The target is a histidine kinase from Desulfovibrionaceae, possibly just one domain: MIKRLLKYWRRWRDARRLERQIAPKVFVELSAELKDLARTASKVRHDEPEFQTRVTRIQKEMKQLGELAGKPEFRRLTTAKRLELRKSLLLSKAQLLESMHNAEPPTDTLQ

The starting binder is a nanobody: QVQLVESGGGLVQAGGSLRLSCTASGYSIRGMTMAWYRQAPGKERELVAAINSFDAPTYADSVKGRFTISRDNTKNTVSLQMDSLKPEDTAVYYCNADDLLEPDPDESNFWGQGTQVTVSS

Predicted complex (target, then binder):
Amino acid sequence: MIKRLLKYWRRWRDARRLERQIAPKVFVELSAELKDLARTASKVRHDEPEFQTRVTRIQKEMKQLGELAGKPEFRRLTTAKRLELRKSLLLSKAQLLESMHNAEPPTDTLQ
Amino acid sequence: QVQLVESGGGLVQAGGSLRLSCTASGYSIRGMTMAWYRQAPGKERELVAAINSFDAPTYADSVKGRFTISRDNTKNTVSLQMDSLKPEDTAVYYCNADDLLEPDPDESNFWGQGTQVTVSS
Repeated sequence: MIKRLLKYWRRWRDARRLERQIAPKVFVELSAELKDLARTASKVRHDEPEFQTRVTRIQKEMKQLGELAGKPEFRRLTTAKRLELRKSLLLSKAQLLESMHNAEPPTDTLQ
Repeated sequence: QVQLVESGGGLVQAGGSLRLSCTASGYSIRGMTMAWYRQAPGKERELVAAINSFDAPTYADSVKGRFTISRDNTKNTVSLQMDSLKPEDTAVYYCNADDLLEPDPDESNFWGQGTQVTVSS
């Protein structure tokens, strides 16, 4: 009996932590953050056409995701899909940050 | 109705290379997470590599540094470049597509029929 109560408490605690990680506002905030990061990456690596195509797509799709995440329909996505979406967005954020750490500074800011 | 067709499998010596390709029809892969899974005889199917709709890849630890996943949304194709192949990589490789923004499970997740990869010592 006592071990079952401790198991219920741990499950409730883990469920609360999960709910905070995948609340719709997390996706509104993360999509806005990624959109802004992609805009910055576009300025840092402005002479690369394939990269420009990629970051323009990210900006457009993040605007659309932010709008979707603000709607009730977003809650129809399962917990599993929202977790995978969050992981995907965080991975994309890390990749964009890495792509800017290896780039040369914009010359127009020094000239 | 999404159909995924894998190609590029075959027999190769250990240390060799293969390039798997998966072409989708009936649906654009542009907004989907694409993945390669593999299943060896007597084992469960396991994730090998995935690439999200923004070209960010994920790899199983066992293939990091040896395999490279890429996608070409214009050709509706995802590829897996497999280098430094080992006998342990022998399996049927399956292409998977998942639309993370589609709540209907019957319309969000699709599998190919698989392509055999055999690595001889």

The site is mostly helical, offering greasy residues such as Leu85 and Leu91 among charged ones such as Arg57, Glu61 and Lys81. The nanobody meets it through CDR2 and CDR3. Numbering runs sequentially along each chain, without an antibody scheme.

Every structure and outcome here is a model's prediction, plausible but never measured. Each candidate is compared with the parent, the best design so far.

## D55T, A56V and L100I

The binder's Asp55 forms a salt bridge with target Arg57, Ala56 rests on target Leu91, and Leu100 lies against target Glu84 and Leu85. True or false: D55T, A56V and L100I together would boost predicted affinity.

False; it goes down, and the model cannot place the binder reliably. All three replacements branch near the backbone, which may fit poorly, but none can be singled out.

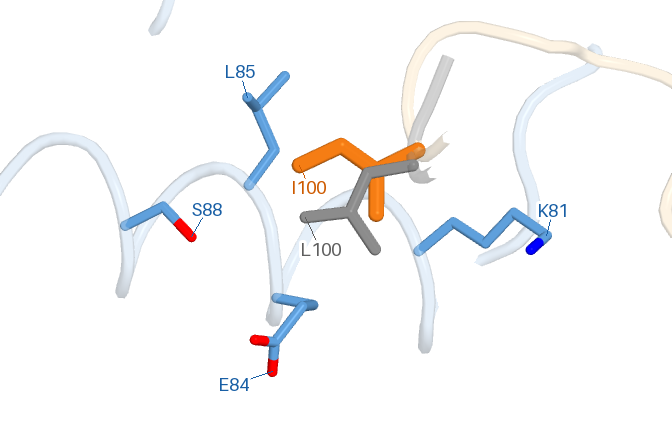
L100I beside target Lys81, Glu84, Leu85 and Ser88, with the old side chain gray, the new one orange and the target blue. Throughout, dashed lines are the polar contacts of just the one model drawn; only those that persist from model to model count as bonds in the text.

## D55W

Besides its salt bridge, the binder's Asp55 makes a backbone hydrogen bond to target Gln95. What does D55W alone do to predicted affinity?

It lowers it, leaving the binding position uncertain. Tryptophan is bulky and neutral, so the lost charge pairing is a likely cost.

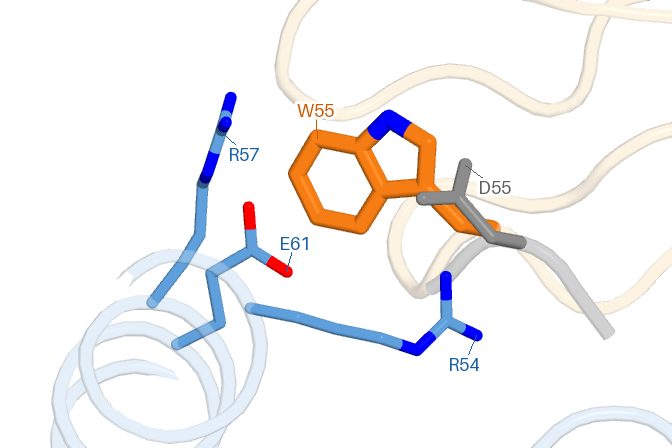
D55W beside target Arg54, Arg57 and Glu61.

## L100F

In CDR3, Leu100 nestles against target Glu84 and Leu85. Weaker or stronger in the model: the binder with L100F?

Weaker, with no dependable docking. Phenylalanine is greasy too, so this spot probably needs leucine's shape as well.

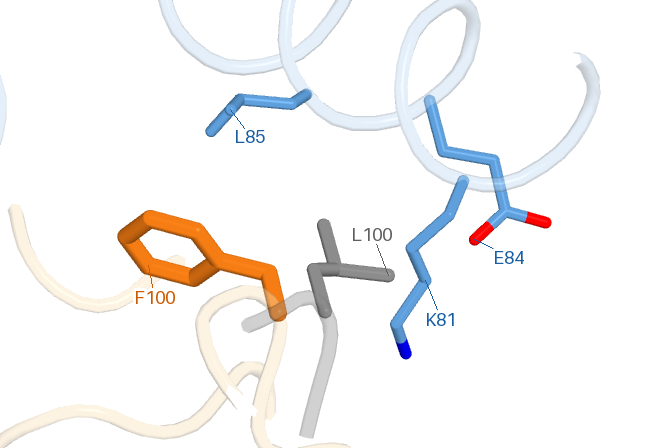
L100F beside target Lys81, Glu84 and Leu85.

## P57Y

The binder's Pro57 only grazes target Leu91 and Gln95. True or false: P57Y would improve predicted affinity.

True, and this candidate becomes the parent. Tyr57 hydrogen-bonds through its backbone to target Gln95, and neighboring Ala56 gains contact with target Ser92. Replacing proline frees a backbone NH and may let the loop settle closer.

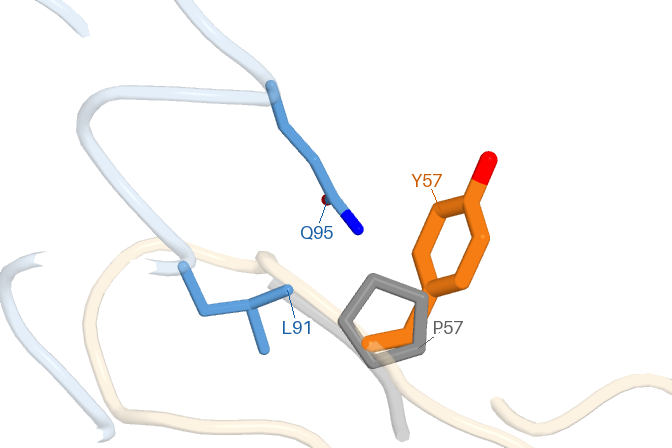
P57Y beside target Leu91 and Gln95.

## E102Q

The binder's Glu102 brushes target Leu77 and Lys81. What does E102Q do to predicted affinity?

It lowers it sharply, and no clear binding arrangement emerges. Such light contacts do not explain this. Glutamine keeps the size but drops the charge, so attraction to this lysine- and arginine-rich region may matter.

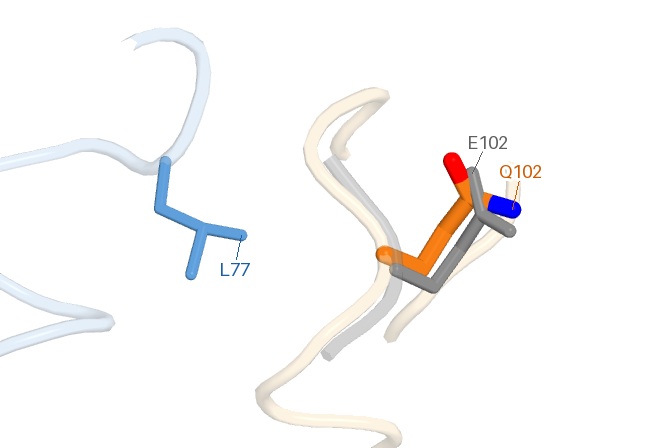
E102Q beside target Leu77.

## S53T

The backbone of the binder's Ser53 hydrogen-bonds to target Arg57. Is the binder with S53T predicted to be weaker or stronger?

Weaker. Thr53 loses that bond and merely skims target Glu61, perhaps because its extra methyl group nudges the loop aside.

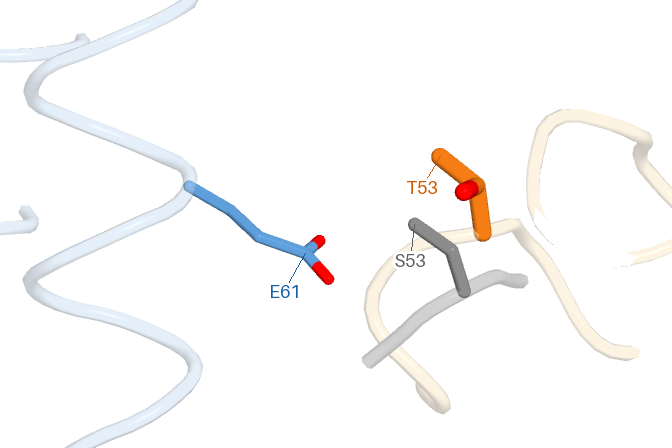
S53T beside target Glu61.

## Y57A and L100I

The binder's Tyr57 bonds to target Gln95, while Leu100 contacts target Glu84 and Leu85. True or false: Y57A with L100I would raise predicted affinity.

False; it falls steeply, and the binder's placement becomes doubtful. Losing the ring, reshaping the leucine, or both could be responsible.

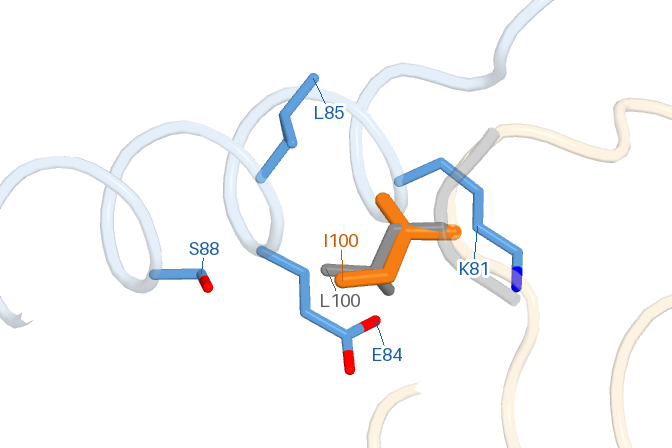
L100I beside target Lys81, Glu84, Leu85 and Ser88.

## A56Y, Y57T and L100M

The binder's Ala56 sits against target Leu91 and Ser92, Tyr57 holds target Gln95, and Leu100 meets target Glu84 and Leu85. What do A56Y, Y57T and L100M do to predicted affinity?

They lower it greatly, with no trustworthy complex. A tyrosine may crowd alanine's small space, though the other changes could matter as much.

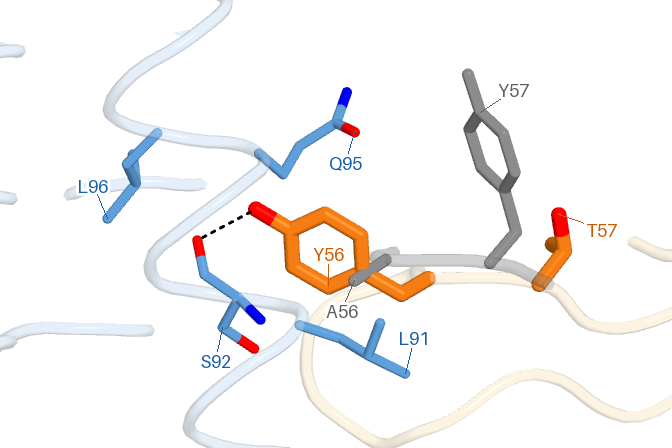
A56Y and Y57T beside target Leu91, Ser92, Gln95 and Leu96.

## Y57T, L100M and S108T

The binder's Ser108 hydrogen-bonds to target Lys81, while Tyr57 and Leu100 have the contacts just described. Weaker or stronger in the model: the binder with Y57T, L100M and S108T?

Much weaker, again without a settled fit. Sparing Ala56 is not enough, which casts suspicion on Y57T and L100M without clearing S108T.

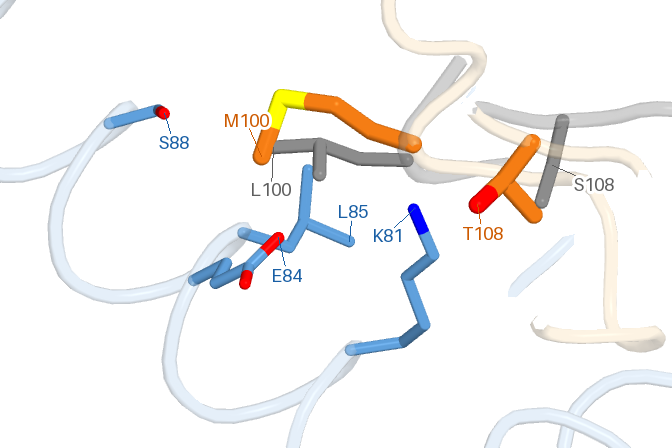
L100M and S108T beside target Lys81, Glu84, Leu85 and Ser88.

## F54Q and T58I

The binder's Phe54 lies against target Ile58, Glu61 and Met62, with a backbone hydrogen bond to target Arg54. The binder's Thr58 has no lasting contact. True or false: F54Q with T58I would boost predicted affinity.

True, by a wide margin, and both changes enter the parent. Gln54 keeps the backbone bond and the contacts with target Ile58 and Met62, and adds hydrogen bonds to target Glu61 and Ser92. The binder's new Ile58 reaches target Leu91. An amide seems suited to a partly polar pocket, and isoleucine to a greasy neighbor, but their shares of the gain are unknown.

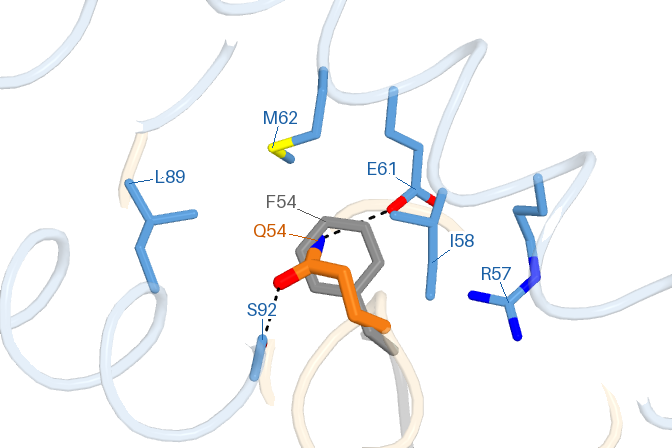
F54Q beside target Arg57, Ile58, Glu61, Met62, Leu89 and Ser92.

## A56L

The binder's Ala56 tucks against target Leu91 and Ser92. What does A56L do to predicted affinity?

It cuts it heavily, and the model finds no convincing placement. There is probably little room here, consistent with the earlier candidates carrying valine or tyrosine.

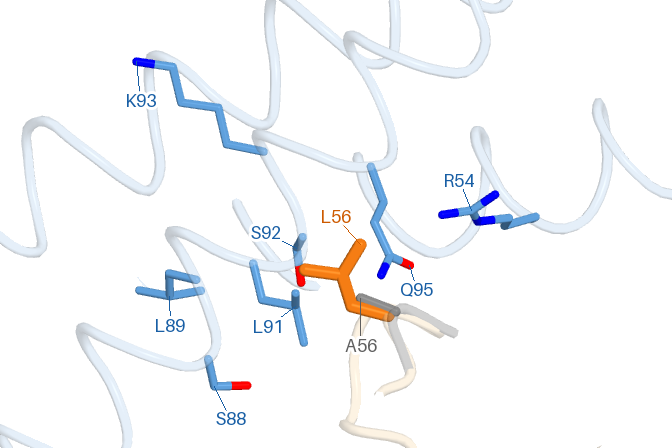
A56L, overlaid on the parent's pose, beside target Ser88, Leu91, Ser92 and Gln95.

## R30Y

In CDR1, Arg30 makes glancing contact with target Arg57 and Glu61. Is the binder with R30Y expected to be weaker or stronger?

Neither, so the parent stays. Tyr30 does lie against both residues, but extra contact at this edge apparently adds little.

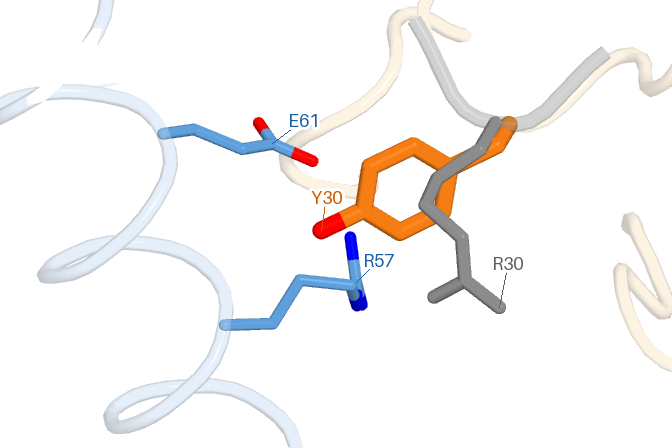
R30Y beside target Arg57 and Glu61.

## S53R, L100R and E102F

The binder's Ser53 now bonds to target Glu61 as well as Arg57. Leu100 rests on target Glu84 and Leu85, and Glu102 grazes target Leu77 and Lys81. True or false: S53R, L100R and E102F would increase predicted affinity.

False; it plunges, and the docking is unresolved. Adding arginines and removing an acid may repel this basic target, and all three changes add bulk.

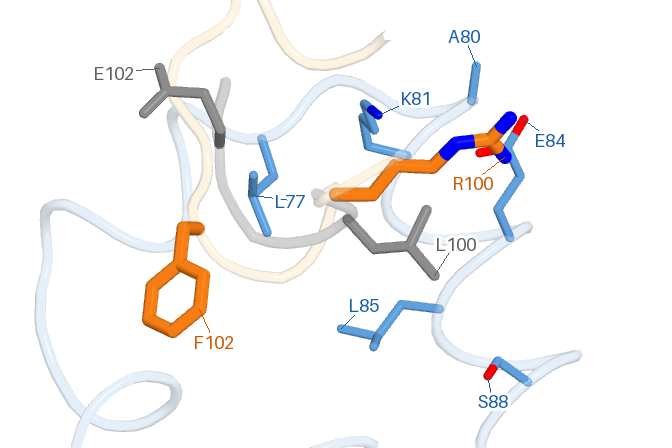
L100R and E102F, overlaid on the parent's pose, beside target Leu77, Lys81, Glu84 and Leu85.

## R30S, D98S and P103V

The binder's Arg30 skims target Arg57 and Glu61. Asp98 forms a salt bridge with target Lys81 but sits near the like-charged Glu84, and Pro103 leans on target Arg76 and Leu77. What do R30S, D98S and P103V do to predicted affinity?

They raise it, and all three are carried forward. Neither serine has a steady contact, while Val103 keeps proline's partners. The backbone bond to target Lys81 passes from Asp99 to Glu102, Tyr57 settles against target Gln95, and Leu101 loses target Leu85. Relieved repulsion or a rearranged CDR3 could explain the gain, though no change is isolated.

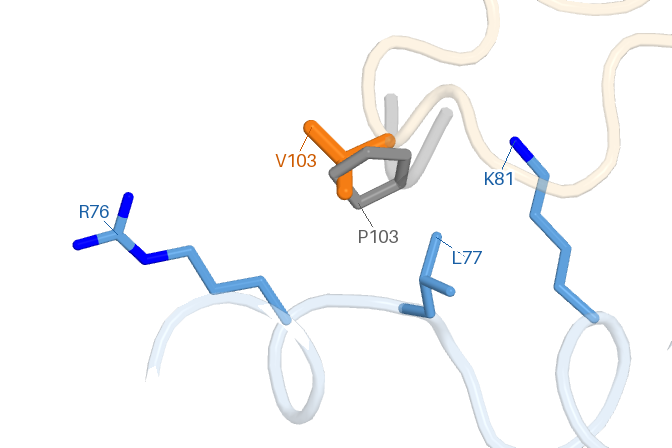
P103V beside target Arg76, Leu77 and Lys81.

## L100E

The binder's Leu100 still presses on target Glu84 and Leu85. Weaker or stronger in the model: the binder with L100E?

Far weaker, with no credible binding position. Glutamate would put a negative charge beside the target's Glu84 and give up greasy contact with its Leu85.

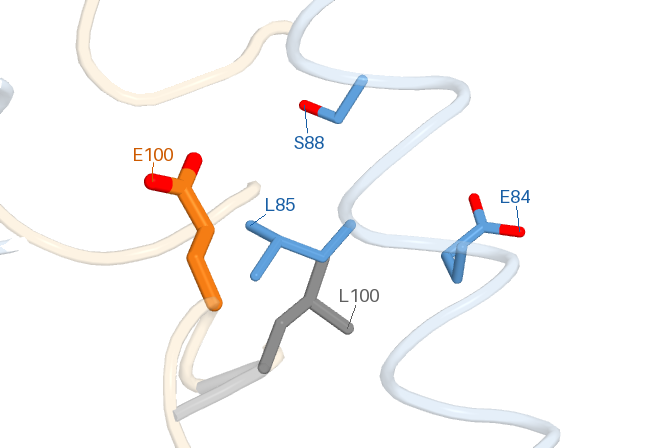
L100E, overlaid on the parent's pose, beside target Glu84, Leu85 and Ser88.

## D55S and S108V

The binder's Asp55 touches target Arg54 and pairs with target Arg57, while Ser108 bonds to target Lys81. True or false: D55S with S108V would boost predicted affinity.

False; it goes down. Ser55 still touches the target's Arg54 but loses the salt bridge, and Val108, lacking a hydroxyl, makes no lasting contact. Either loss could account for the decline.

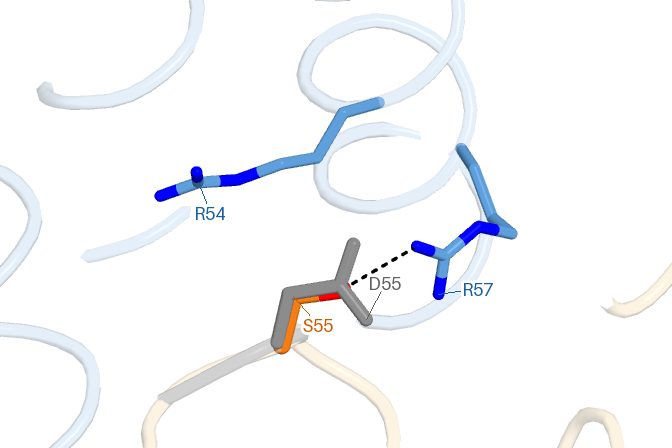
D55S beside target Arg54 and Arg57.

## E102Y

The binder's Glu102 now holds target Lys81 through a backbone hydrogen bond. What does E102Y do to predicted affinity?

It lowers it greatly, leaving the complex ill-defined. Any side chain could in principle keep a backbone bond, so, as with glutamine, the missing negative charge is a plausible cause.

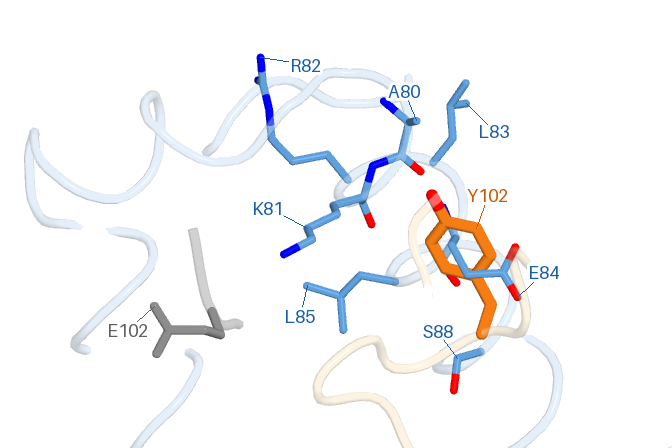
E102Y, overlaid on the parent's pose, beside target Lys81, Glu84 and Leu85.

## Y57L

The binder's Tyr57 both rests on target Gln95 and bonds to it through the backbone. Is the binder with Y57L predicted to be weaker or stronger?

Much weaker, and its placement is unreliable. Leucine also has a backbone NH, so tyrosine's advantage probably involves its ring, in keeping with the candidates carrying alanine or threonine.

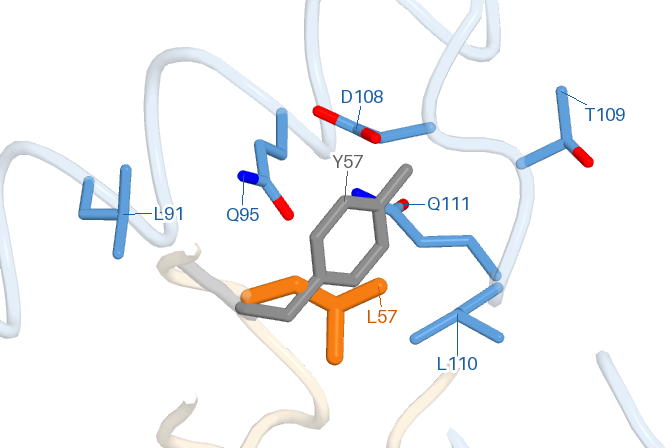
Y57L, overlaid on the parent's pose, beside target Leu91 and Gln95.

## What this target wants

The best design carries R30S, F54Q, P57Y, T58I, D98S and P103V. It has a confidently modelled interface and is predicted to bind far better than the start: QVQLVESGGGLVQAGGSLRLSCTASGYSISGMTMAWYRQAPGKERELVAAINSQDAYIYADSVKGRFTISRDNTKNTVSLQMDSLKPEDTAVYYCNASDLLEVDPDESNFWGQGTQVTVSS

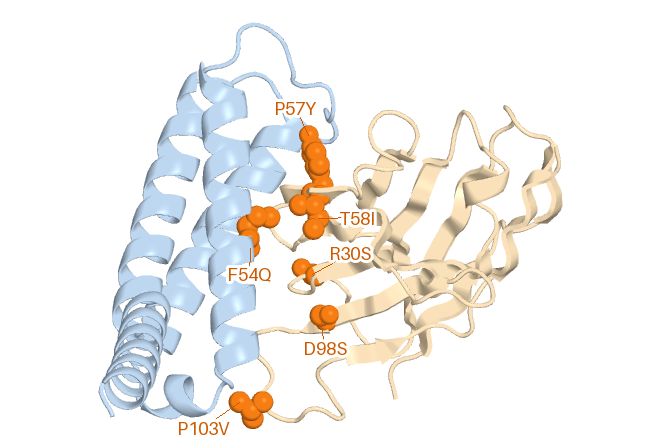
The whole final complex, with the target pale blue, the binder pale orange and side chains that differ from the start as orange spheres.

In CDR2, the predictions favor a closely fitted, largely polar surface. Asn52, never varied, bonds to target Ser88 and Ser92. A small Ser53 and the amide of Gln54 engage target Glu61, and acidic Asp55 pairs with target Arg57. A tiny Ala56 and a greasy Ile58 meet target Leu91, while aromatic Tyr57 lies on target Gln95.

In CDR3, they favor leucine at 100 against target Glu84 and Leu85, with glutamate at 102 and serine at 108 near target Lys81. Leu101, also unvaried, covers target Leu68, and compact, nonpolar Val103 meets target Arg76 and Leu77. Positions 30 and 98 need no steady contact.

The predictions disfavor added bulk at binder positions 53 and 56, removal of the acids at 55 and 102, loss of the ring at 57, and every replacement tried for Leu100.